# A nanobody against an acyl-CoA thioesterase

The binder covers a surface made largely of loops on an acyl-CoA thioesterase from Alphaproteobacteria. These loops present prolines, a methionine and several charged side chains, while neighboring strands and helices add further nonpolar surface.

Target sequence: MSLPKILAAAEAGGDSLTASIPDTWMQGRTAYGGLTAALALEAAMRSQPDLPPLRSAQIAFVGPLAGEVTVKTELLRRGRTAAFIEAQVFTDGKLGLKALFVFMVGLESSIDYAASARPEVPNYADAAPAMANPDPKFFTGNLEYRHALPLEERHTPDFMRWVRLNERDGLDPMVELMAIGDALPPAAMALFERPGPISSMTWQINLLAAAPATTDGWWLSRSTADLARHGSSSQLMQHWNADREPVMSGIQSVAIFV

The binder is a 120-residue nanobody that meets this surface mainly through its second and third complementarity-determining regions, CDR2 and CDR3.

Starting nanobody sequence: QLQLVESGGGLVQPGGSLRLSCEASGFTFSDSSMAWYRQAPGKQRELVAFILSSGVTNYADSVKGRFTISRDNAKNTVYLQMNSLRPEDTAIYYCAKIVWYDSILFRLYWGKGTPVTVSS

Predicted starting complex, target first:
Amino acid sequence: MSLPKILAAAEAGGDSLTASIPDTWMQGRTAYGGLTAALALEAAMRSQPDLPPLRSAQIAFVGPLAGEVTVKTELLRRGRTAAFIEAQVFTDGKLGLKALFVFMVGLESSIDYAASARPEVPNYADAAPAMANPDPKFFTGNLEYRHALPLEERHTPDFMRWVRLNERDGLDPMVELMAIGDALPPAAMALFERPGPISSMTWQINLLAAAPATTDGWWLSRSTADLARHGSSSQLMQHWNADREPVMSGIQSVAIFV
Amino acid sequence: QLQLVESGGGLVQPGGSLRLSCEASGFTFSDSSMAWYRQAPGKQRELVAFILSSGVTNYADSVKGRFTISRDNAKNTVYLQMNSLRPEDTAIYYCAKIVWYDSILFRLYWGKGTPVTVSS
């Protein structure tokens, strides 16, 4: 079941949204963090009329989420330029995700600046398909990946891939970006001698476009670890559309168990 | 020491068949995912097929229906049966062990390759 179908089947009530997460969206014992963040955002967006564009999100991955989940929202503040909405996602009454979303209007400004290193990588149409484990319990079966860097694996903690959802019809662009924004493996895994457990703990997200758009669903994603030691990693995340325009950036705190 | 030794390549006419073999040693073969890749002159190495330890298989679109990957765990061997060969199948064929770090992150450990030439 695709993300658009999960959202179409979701039941809304006032400040809540109930949805069912299929096993095909799992990442080990919990649902994929991009999906659960996207559900939280959808619930927040349904809770309030006429919201301005999403500007930022702060997410804590508190515990596992699976099966039937309930998203509860709370409007914390709404003024003329910004709205603050909290969302919490529960499985069996246990908190698994907590998010703060900030929506903000565009304002006139004397400043217009972008630091714009555009990645020099093959276009998605020319990029080699990335192999994914076809186990139906992996969320990656809902996405298509193509290599933005050469096939031969680098020993540096720096991943870049073209990514799209297989099914995207009717998604708000911000919900789509949230869903793909966590799709790369943690970059610190490149440093592991052997496979080992790793888990995102927090995710700060900044939107860089008020109306992000792309071609044929393709987004370019990069994850870079700048520190990995003492069971912890800091990871920078960057996203562009098909034209290499920046659309989203973020940072994760990641637990490493090797 | 991990070793992958390919055999069975050669010269074949269009429409012909070849069977490639890859004998593995230095790891637990029955727990491992295995793949065949190929590299044509002047091109990047590309996936042909892979087989999980469970026996689940996957194929590149360009070879689907013509090539069959299989494994024999008792012999620590992975095979590639190539039927209805075309000139565009001309390449060096590499056996690889796949080590999954995540559902989409893996490392490949390569054999030396075996050349296949399809020409009249």
């Amino acid at each position: 079941m695709s993300l658009p179908k999960i959202l179409a089947a979701a039941e809304a009530g006032g400040d809540s949204l109930t949805a069912s997460i299929p096993d095909t969206w799992m990442q080990g014992r919990t649902a994929y963090g991009g999906l659960t963040a996207a559900l939280a955002l959808e619930a927040a967006m349904r809770s309030q009329p006429d919201l301005p564009p999403l500007r930022s999100a702060q997410i804590a991955f508190v515990g596992p989420l699976a099966g039937e989940v309930t998203v509860k929202t709370e409007l914390l503040r709404r003024g003329r330029t910004a709205a603050f909405i909290e969302a919490q996602v529960f499985t069996d009454g246990k908190l698994g995700l907590k998010a703060l979303f900030v929506f903000m209007v565009g304002l006139e400004s004397s400043i217009d600046y972008a630091a714009s290193a555009r990645p020099e990588v093959p276009n998605y149409a020319d990029a080699a398909p990335a192999m994914a484990n076809p186990d139906p319990k992996f969320f990656t079966g809902n996405l298509e990946y193509r290599h933005a860097l050469p096939l031969e694996e680098r020993h540096t903690p720096d991943f870049m891939r073209w990514v799209r959802l297989n099914e995207r019809d009717g998604l708000d662009p911000m919900v789509e970006l949230m869903a793909i924004g966590d799709a790369l493996p943690p970059a610190a895994m490149a440093l592991f001698e052997r496979p080992g457990p790793i888990s995102s703990m927090t995710w700060q997200i900044n939107l860089l476009a008020a109306a992000p758009a792309t071609t044929d669903g393709w987004w370019l994603s990069r994850s870079t670890a700048d520190l990995a030691r003492h069971g912890s990693s800091s990871q920078l995340m960057q996203h562009w559309n098909a034209d290499r325009e920046p659309v989203m950036s973020g940072i994760q705190s990641v637990a490493i168990f090797v | 020491q991990l070793q992958l030794v390919e055999s069975g390549g050669g010269l074949v006419q269009p429409g012909g068949s070849l069977r490639l073999s890859c004998e593995a040693s230095g790891f637990t073969f029955s727990d491992s995912s295995m793949a065949w890749y190929r590299q044509a002159p002047g091109k990047q190495r590309e996936l042909v097929a892979f087989i999980l330890s469970s026996g689940v298989t996957n194929y590149a679109d360009s070879v689907k229906g013509r090539f069959t990957i299989s494994r024999d765990n008792a012999k620590n061997t992975v095979y590639l049966q190539m039927n209805s060969l075309r000139p565009e199948d001309t390449a060096i064929y590499y056996c690889a062990k796949i080590v999954w770090y995540d559902s989409i992150l893996f490392r490949l450990y390569w054999g030396k390759g075996t050349p296949v030439t399809v020409s009249s």

Residues are numbered sequentially along each chain, without an antibody numbering scheme. All structures and binding effects here are inferred by computation rather than observed. Each trial alters the working design, the best nanobody so far, and is compared with it.

## CDR2 and CDR3 along target residues 131 to 136

Trial 1 makes the change Phe106Leu in CDR3, where the phenylalanine rests on target Met131. Placed in the working design, it is predicted to be unfavorable to binding, and Phe106 stays. The variant yields no reliable model of the complex, so contacts cannot explain the loss.

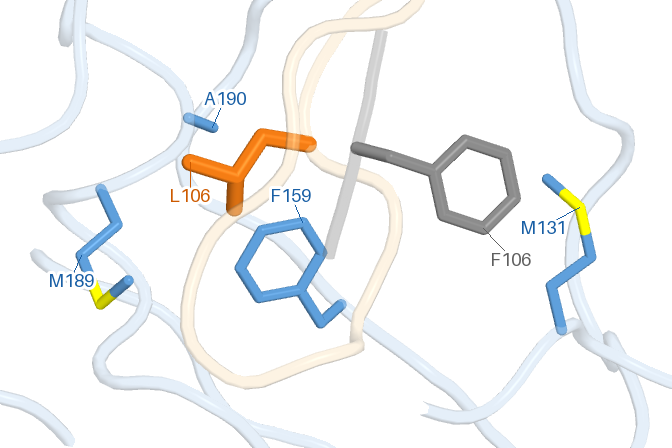
Phe106Leu, with the old side chain in gray, the new one in orange, and target Met131, Phe159, Met189 and Ala190 in blue. Each close-up shows one of several predicted models, with close polar atoms joined by dashes; the text follows the consensus of the predictions, so the two can differ.

Trial 2 concerns Leu52Val in CDR2, where the leucine lies against target Asn133 and Pro134. Predicted binding improves, and Val52 joins the working design. Valine touches only Pro134, so the benefit may come from a compact, less flexible side chain fitting more easily beside the proline ring.

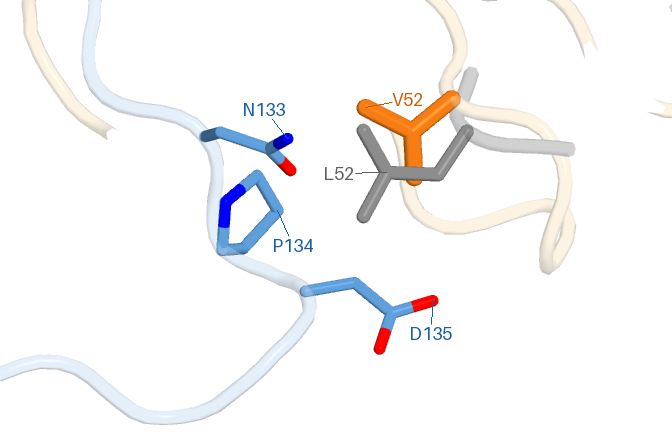
Leu52Val beside target Asn133, Pro134 and Asp135.

Trial 3 pairs Val52Gln with Ile98Leu in CDR3. The valine touches target Pro134, and the isoleucine target Met131. The variant shows greatly reduced predicted binding and is set aside. No dependable pose emerges. A polar amide beside proline or altered branching beside methionine could be responsible, but the two effects cannot be separated.

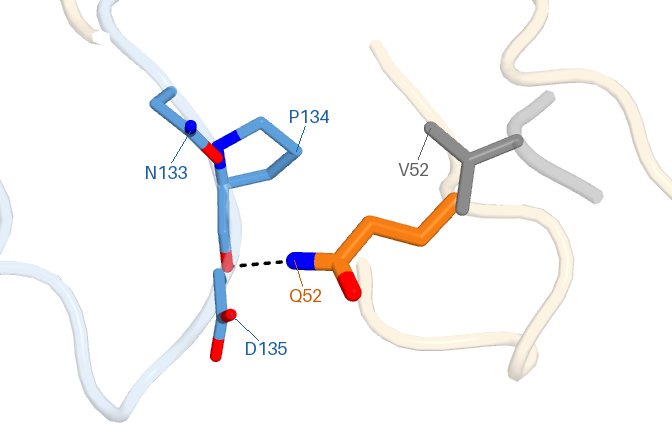
Val52Gln with target Asn133, Pro134 and Asp135.

Trial 4 introduces Val56Phe in CDR2, replacing another valine that contacts target Pro134. The change appears favorable to computed binding and is carried forward. Phenylalanine keeps that contact and extends to target Asp135 and Pro136. Aromatic faces generally pair well with proline rings, which probably explains the gain.

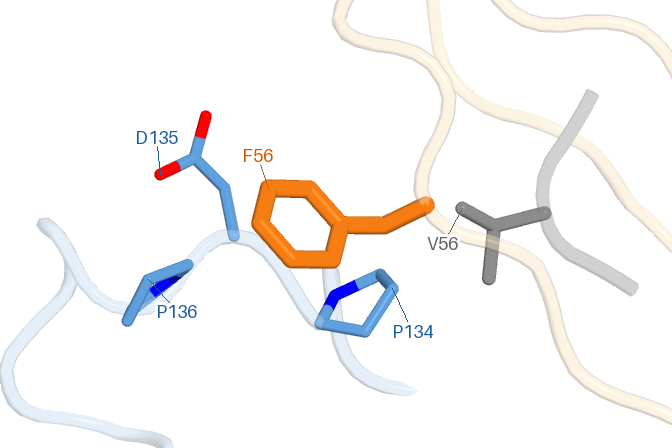
Val56Phe alongside target Pro134, Asp135 and Pro136.

## Charged side chains and their nonpolar neighbors

Trial 5 examines Arg107Trp in CDR3. In the working design, the arginine lies against target Arg154, bringing two positive charges close together. Predicted binding worsens sharply, so Arg107 remains. The variant cannot be placed on the target with confidence, leaving the cause unknown. Any relief of repulsion may be outweighed by the difficulty of fitting a rigid indole.

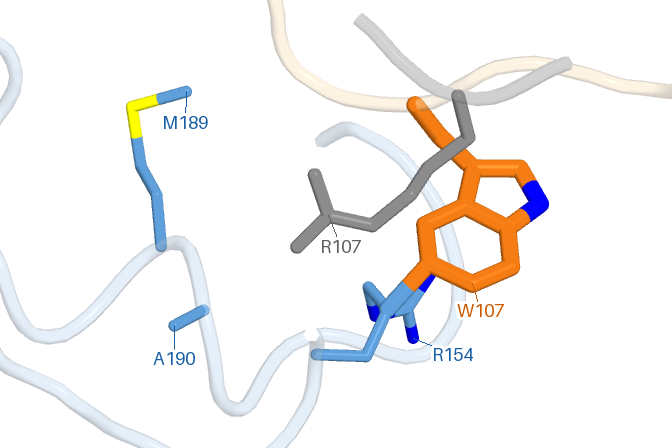
Arg107Trp with target Arg154, Met189 and Ala190.

Trial 6 combines Phe50Met and Ser54Arg in CDR2. The phenylalanine contacts target Met131 and Pro134, and the serine hydrogen-bonds to target Asp135. The variant shows greatly improved predicted binding, and both changes are kept.

Met50 retains the same partners, while Arg54 lies against Asp135 and forms a salt bridge with it, despite the nearby positive charge of target Lys137. Binder Ile98 and Trp100 lose contact with target Met131. The ion pair and the flexibility of methionine may each help, but neither change is tested alone.

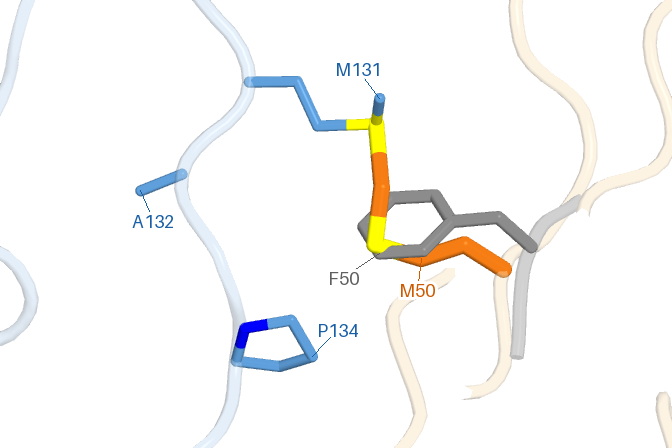
Phe50Met beside target Met131, Ala132 and Pro134.

Trial 7 makes Leu105Tyr in CDR3, where leucine occupies a nonpolar patch formed by target Phe159, Pro185 and Met189. The change seems inconsequential for predicted binding, and Leu105 stays. Tyrosine covers the same patch and reaches target Ala190. Elsewhere, contacts are traded: binder Asn58 gains target Met131, for example, while binder Phe106 loses it. The gains and losses may cancel.

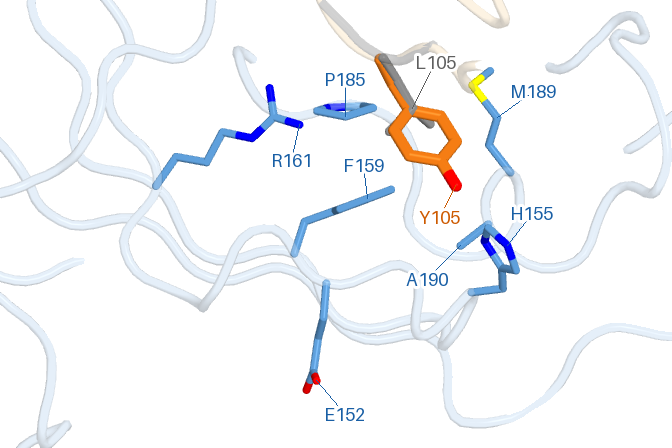
Leu105Tyr among target residues including Phe159, Pro185, Met189 and Ala190.

Trial 8 joins Val52Gly with Arg54Lys. The valine rests on target Pro134, and the arginine both lies against target Asp135 and pairs with its charge. Computed binding worsens greatly, and neither change is kept. Glycine makes no lasting contact, while lysine preserves the salt bridge without the packing. Binder Ile104 also leaves target Ala130. The ion pair alone seems insufficient, although the loss cannot be assigned to either change.

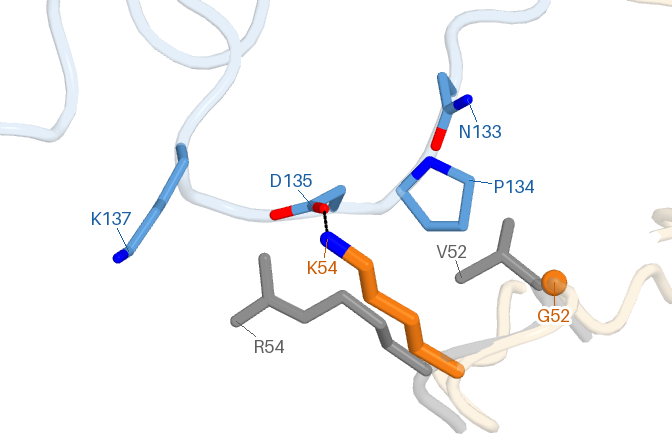
Val52Gly and Arg54Lys with target Asn133, Pro134, Asp135 and Lys137.

Trial 9 tests Leu105His, again replacing the leucine on target Phe159, Pro185 and Met189. The variant shows reduced predicted binding and is dropped. Histidine touches the same residues, but binder Asp102 loses target Pro185, among other shifts. Since the larger tyrosine is tolerated, the polarity of the imidazole ring is a likelier cause than its size.

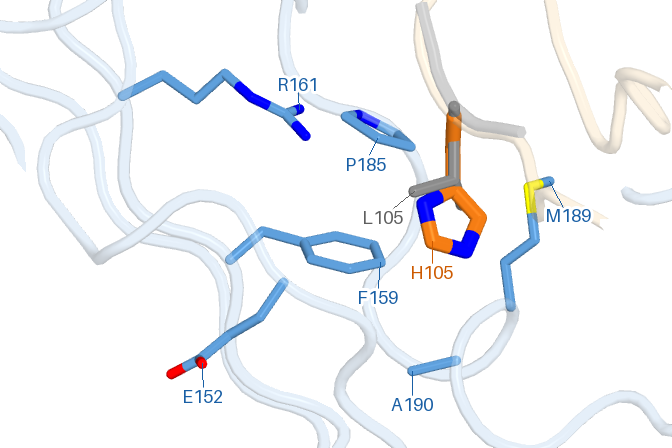
Leu105His among target residues including Phe159, Arg161, Pro185 and Met189.

## Around target Ala132, Asn133 and Thr140

Trial 10 introduces Ser103His in CDR3. The serine sits against target Phe138 and Thr140, hydrogen-bonds to Thr140, and shares a backbone hydrogen bond with target Asn133. The change appears strongly unfavorable to modelled binding, and Ser103 stays.

Histidine keeps the backbone bond and adds contacts with target Gln27 and Phe139. However, the hydrogen bond to Thr140 disappears, as does binder Ile104's contact with that residue. A small hydroxyl apparently suits this site better than a ring that touches more of it.

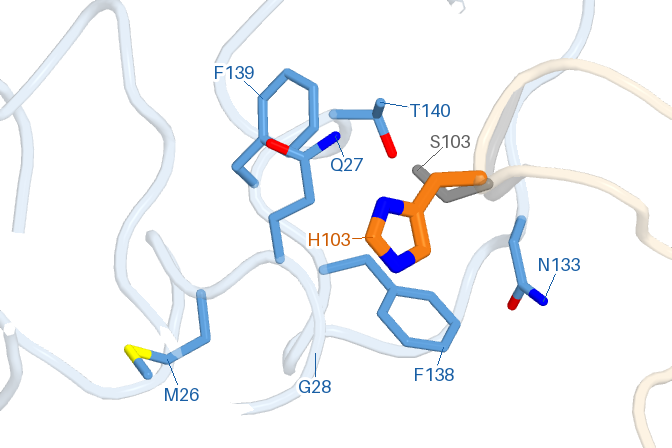
Ser103His near target Gln27, Asn133, Phe138, Phe139 and Thr140.

Trial 11 concerns Asn58Thr in CDR2, where asparagine contacts target Pro134. Predicted binding holds about level, and the working design keeps Asn58. Threonine only grazes target Ala132 and Pro134, suggesting that close packing at this position contributes little.

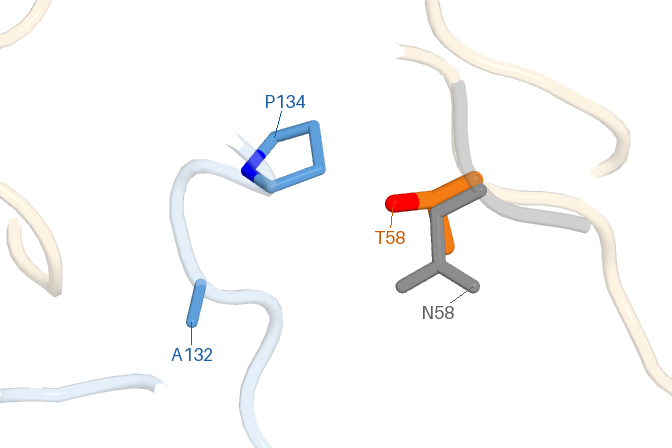
Asn58Thr beside target Ala132 and Pro134.

Trial 12 makes Trp100His in CDR3, where the indole spans target Ala132 and Asn133. The variant shows much weaker predicted binding and is not retained. Histidine reaches only Asn133, and binder Arg54 and Ile104 lose their packing against target Asp135 and Ala130, respectively. The broad indole may both cover this loop and steady other contacts.

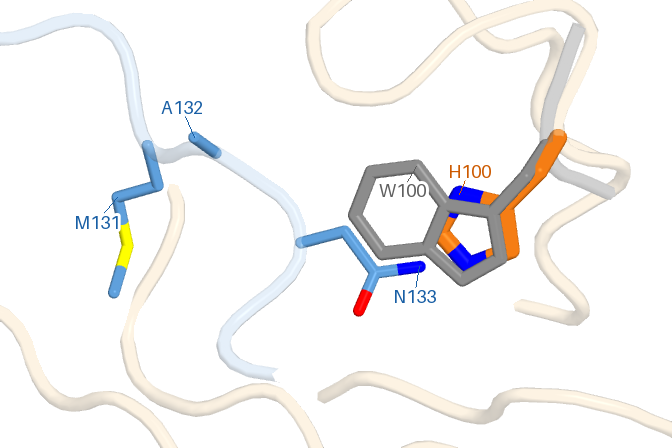
Trp100His with target Met131, Ala132 and Asn133.

Trial 13 combines Val52His with Ile104Thr in CDR3. The valine touches target Pro134. The isoleucine nestles among target Ala130, Ala132, Thr140, Tyr145, Arg161 and Pro185, with a backbone hydrogen bond to Arg161. Together the changes are predicted to be highly unfavorable to binding, and both are discarded.

His52 keeps its proline contact and hydrogen-bonds to target Asn133. Thr104 adds a hydrogen bond to Arg161 but gives up packing against Ala130, Arg161 and Pro185. The new polar bonds probably fail to repay the lost packing, though crowding at binder position 52 could also contribute.

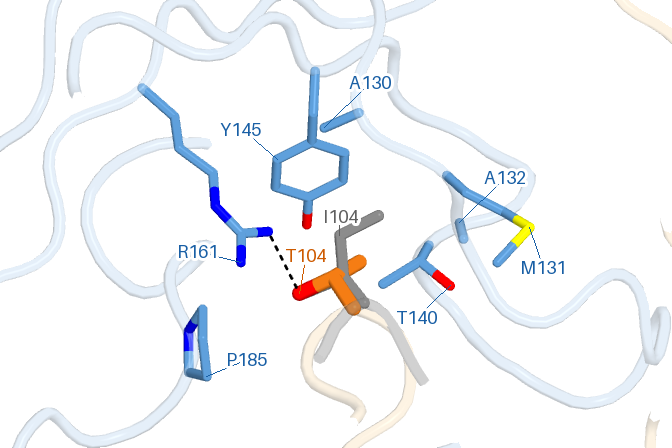
Ile104Thr among target Ala130, Ala132, Thr140, Tyr145, Arg161 and Pro185.

## CDR3 between the target's loops

Trial 14 pairs Tyr101Phe with Ser103Phe. The tyrosine contacts target Phe192, Arg194 and Pro195 and hydrogen-bonds to the backbone of target Glu193, while the serine bonds to target Asn133 and Thr140. Computed binding falls steeply, and the working design is unchanged.

Phe101 now lies against target Met189, Pro195, Gly196 and Pro197, and Phe103 against target Gln27, Phe138, Phe139 and Thr140. Both positions lose their hydrogen bonds, a plausible cost whose division between the changes is unknown.

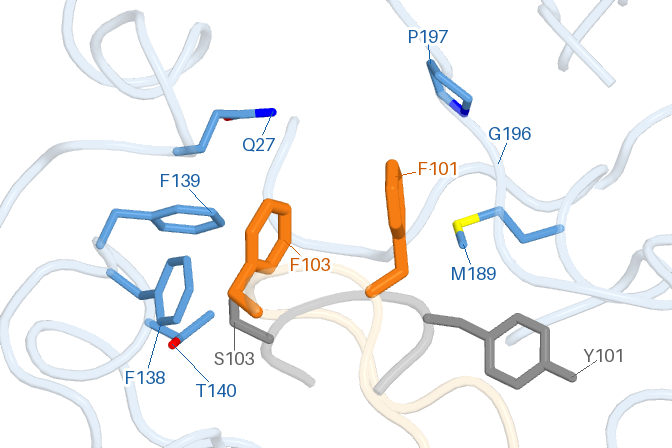
Tyr101Phe and Ser103Phe with target residues including Phe138, Thr140, Met189 and Pro197.

Trial 15 tests Ser103Trp alone, replacing the serine bonded to target Asn133 and Thr140. The variant shows far weaker predicted binding and is set aside. Like histidine, tryptophan keeps the backbone bond and reaches target Gln27 and Phe139 but forfeits the hydrogen bond to Thr140. Every ring tried here loses that bond, supporting the inference that the site needs a small polar residue.

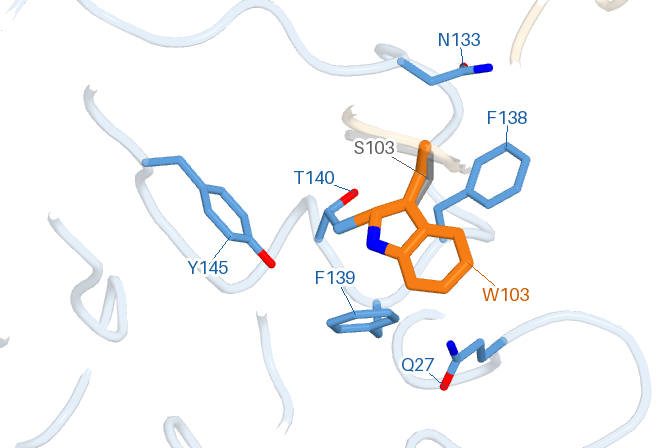
Ser103Trp near target Gln27, Asn133, Phe138, Phe139 and Thr140.

Trial 16 introduces Trp100Thr, removing the indole from target Ala132 and Asn133. The change seems very unfavorable to modelled binding, so Trp100 remains. Threonine merely brushes target Pro195, the nanobody shifts on the target, and binder Tyr101 loses its hydrogen bond to target Glu193. As with histidine, a smaller side chain appears unable to brace the interface.

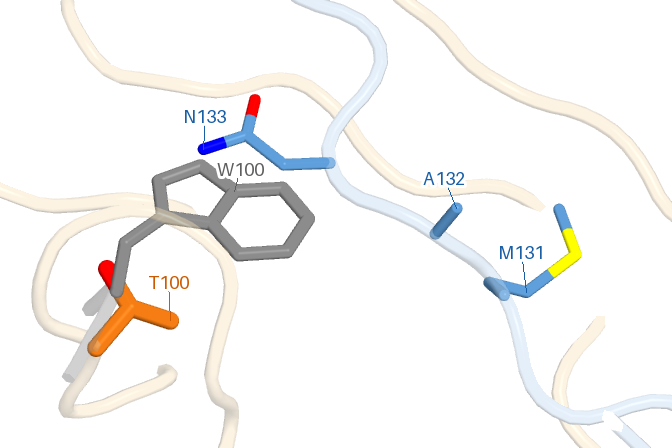
Trp100Thr with target Met131, Ala132 and Asn133.

Trial 17 examines Leu105Phe, where leucine meets target Phe159, Pro185 and Met189. Predicted binding holds roughly steady, and Leu105 is retained. Phenylalanine keeps these contacts and adds target Ala190, while binder Phe106 and Arg107 lose target Met131 and Arg154, respectively. As with tyrosine, the patch seems to accept a larger, mostly nonpolar side chain without rewarding it.

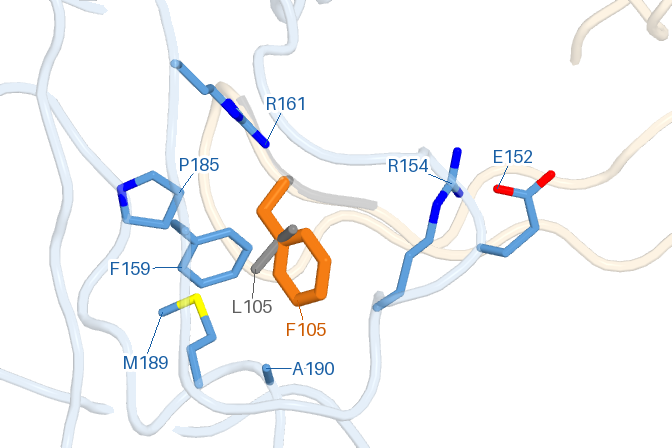
Leu105Phe among target residues including Phe159, Pro185, Met189 and Ala190.

## The whole interface

The best design overall carries Phe50Met, Leu52Val, Ser54Arg and Val56Phe, all in CDR2. It is predicted to bind far better than the starting nanobody, and its interface is modelled with confidence.

Final nanobody sequence: QLQLVESGGGLVQPGGSLRLSCEASGFTFSDSSMAWYRQAPGKQRELVAMIVSRGFTNYADSVKGRFTISRDNAKNTVYLQMNSLRPEDTAIYYCAKIVWYDSILFRLYWGKGTPVTVSS

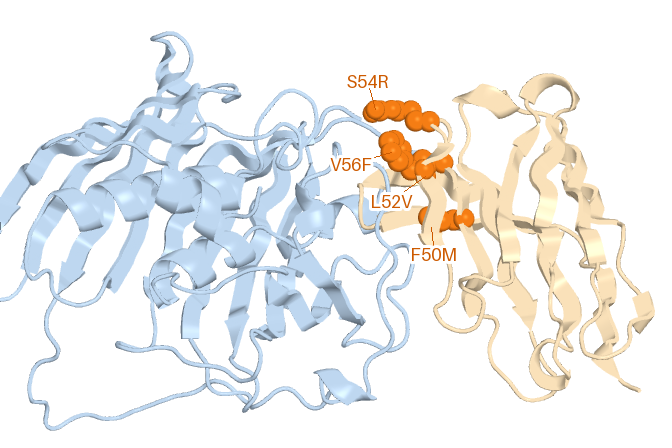
The final complex, with the target in pale blue, the binder in pale orange, and side chains that differ from the start as orange spheres.

In CDR2, the predictions favor a close fit around target Pro134, with compact valine at binder position 52 and an aromatic ring at 56. They also favor methionine at 50 together with an arginine at 54 that pairs with target Asp135. Position 58 accepts asparagine or threonine.

In CDR3, they favor a broad tryptophan at 100, a small hydrogen-bonding serine at 103, phenylalanine at 106 and arginine at 107. Position 105 takes leucine, phenylalanine or tyrosine. The hydroxyl-bearing ring of Tyr101 and the nonpolar bulk of Ile104 also appear worth keeping, although that evidence comes from paired changes.

The predictions argue against shrinking binder positions 100 or 106, and against a bulky ring at 103, histidine at 105 or tryptophan at 107. On this surface, added contacts seem to help most when the existing hydrogen bonds and packing of CDR3 remain largely intact.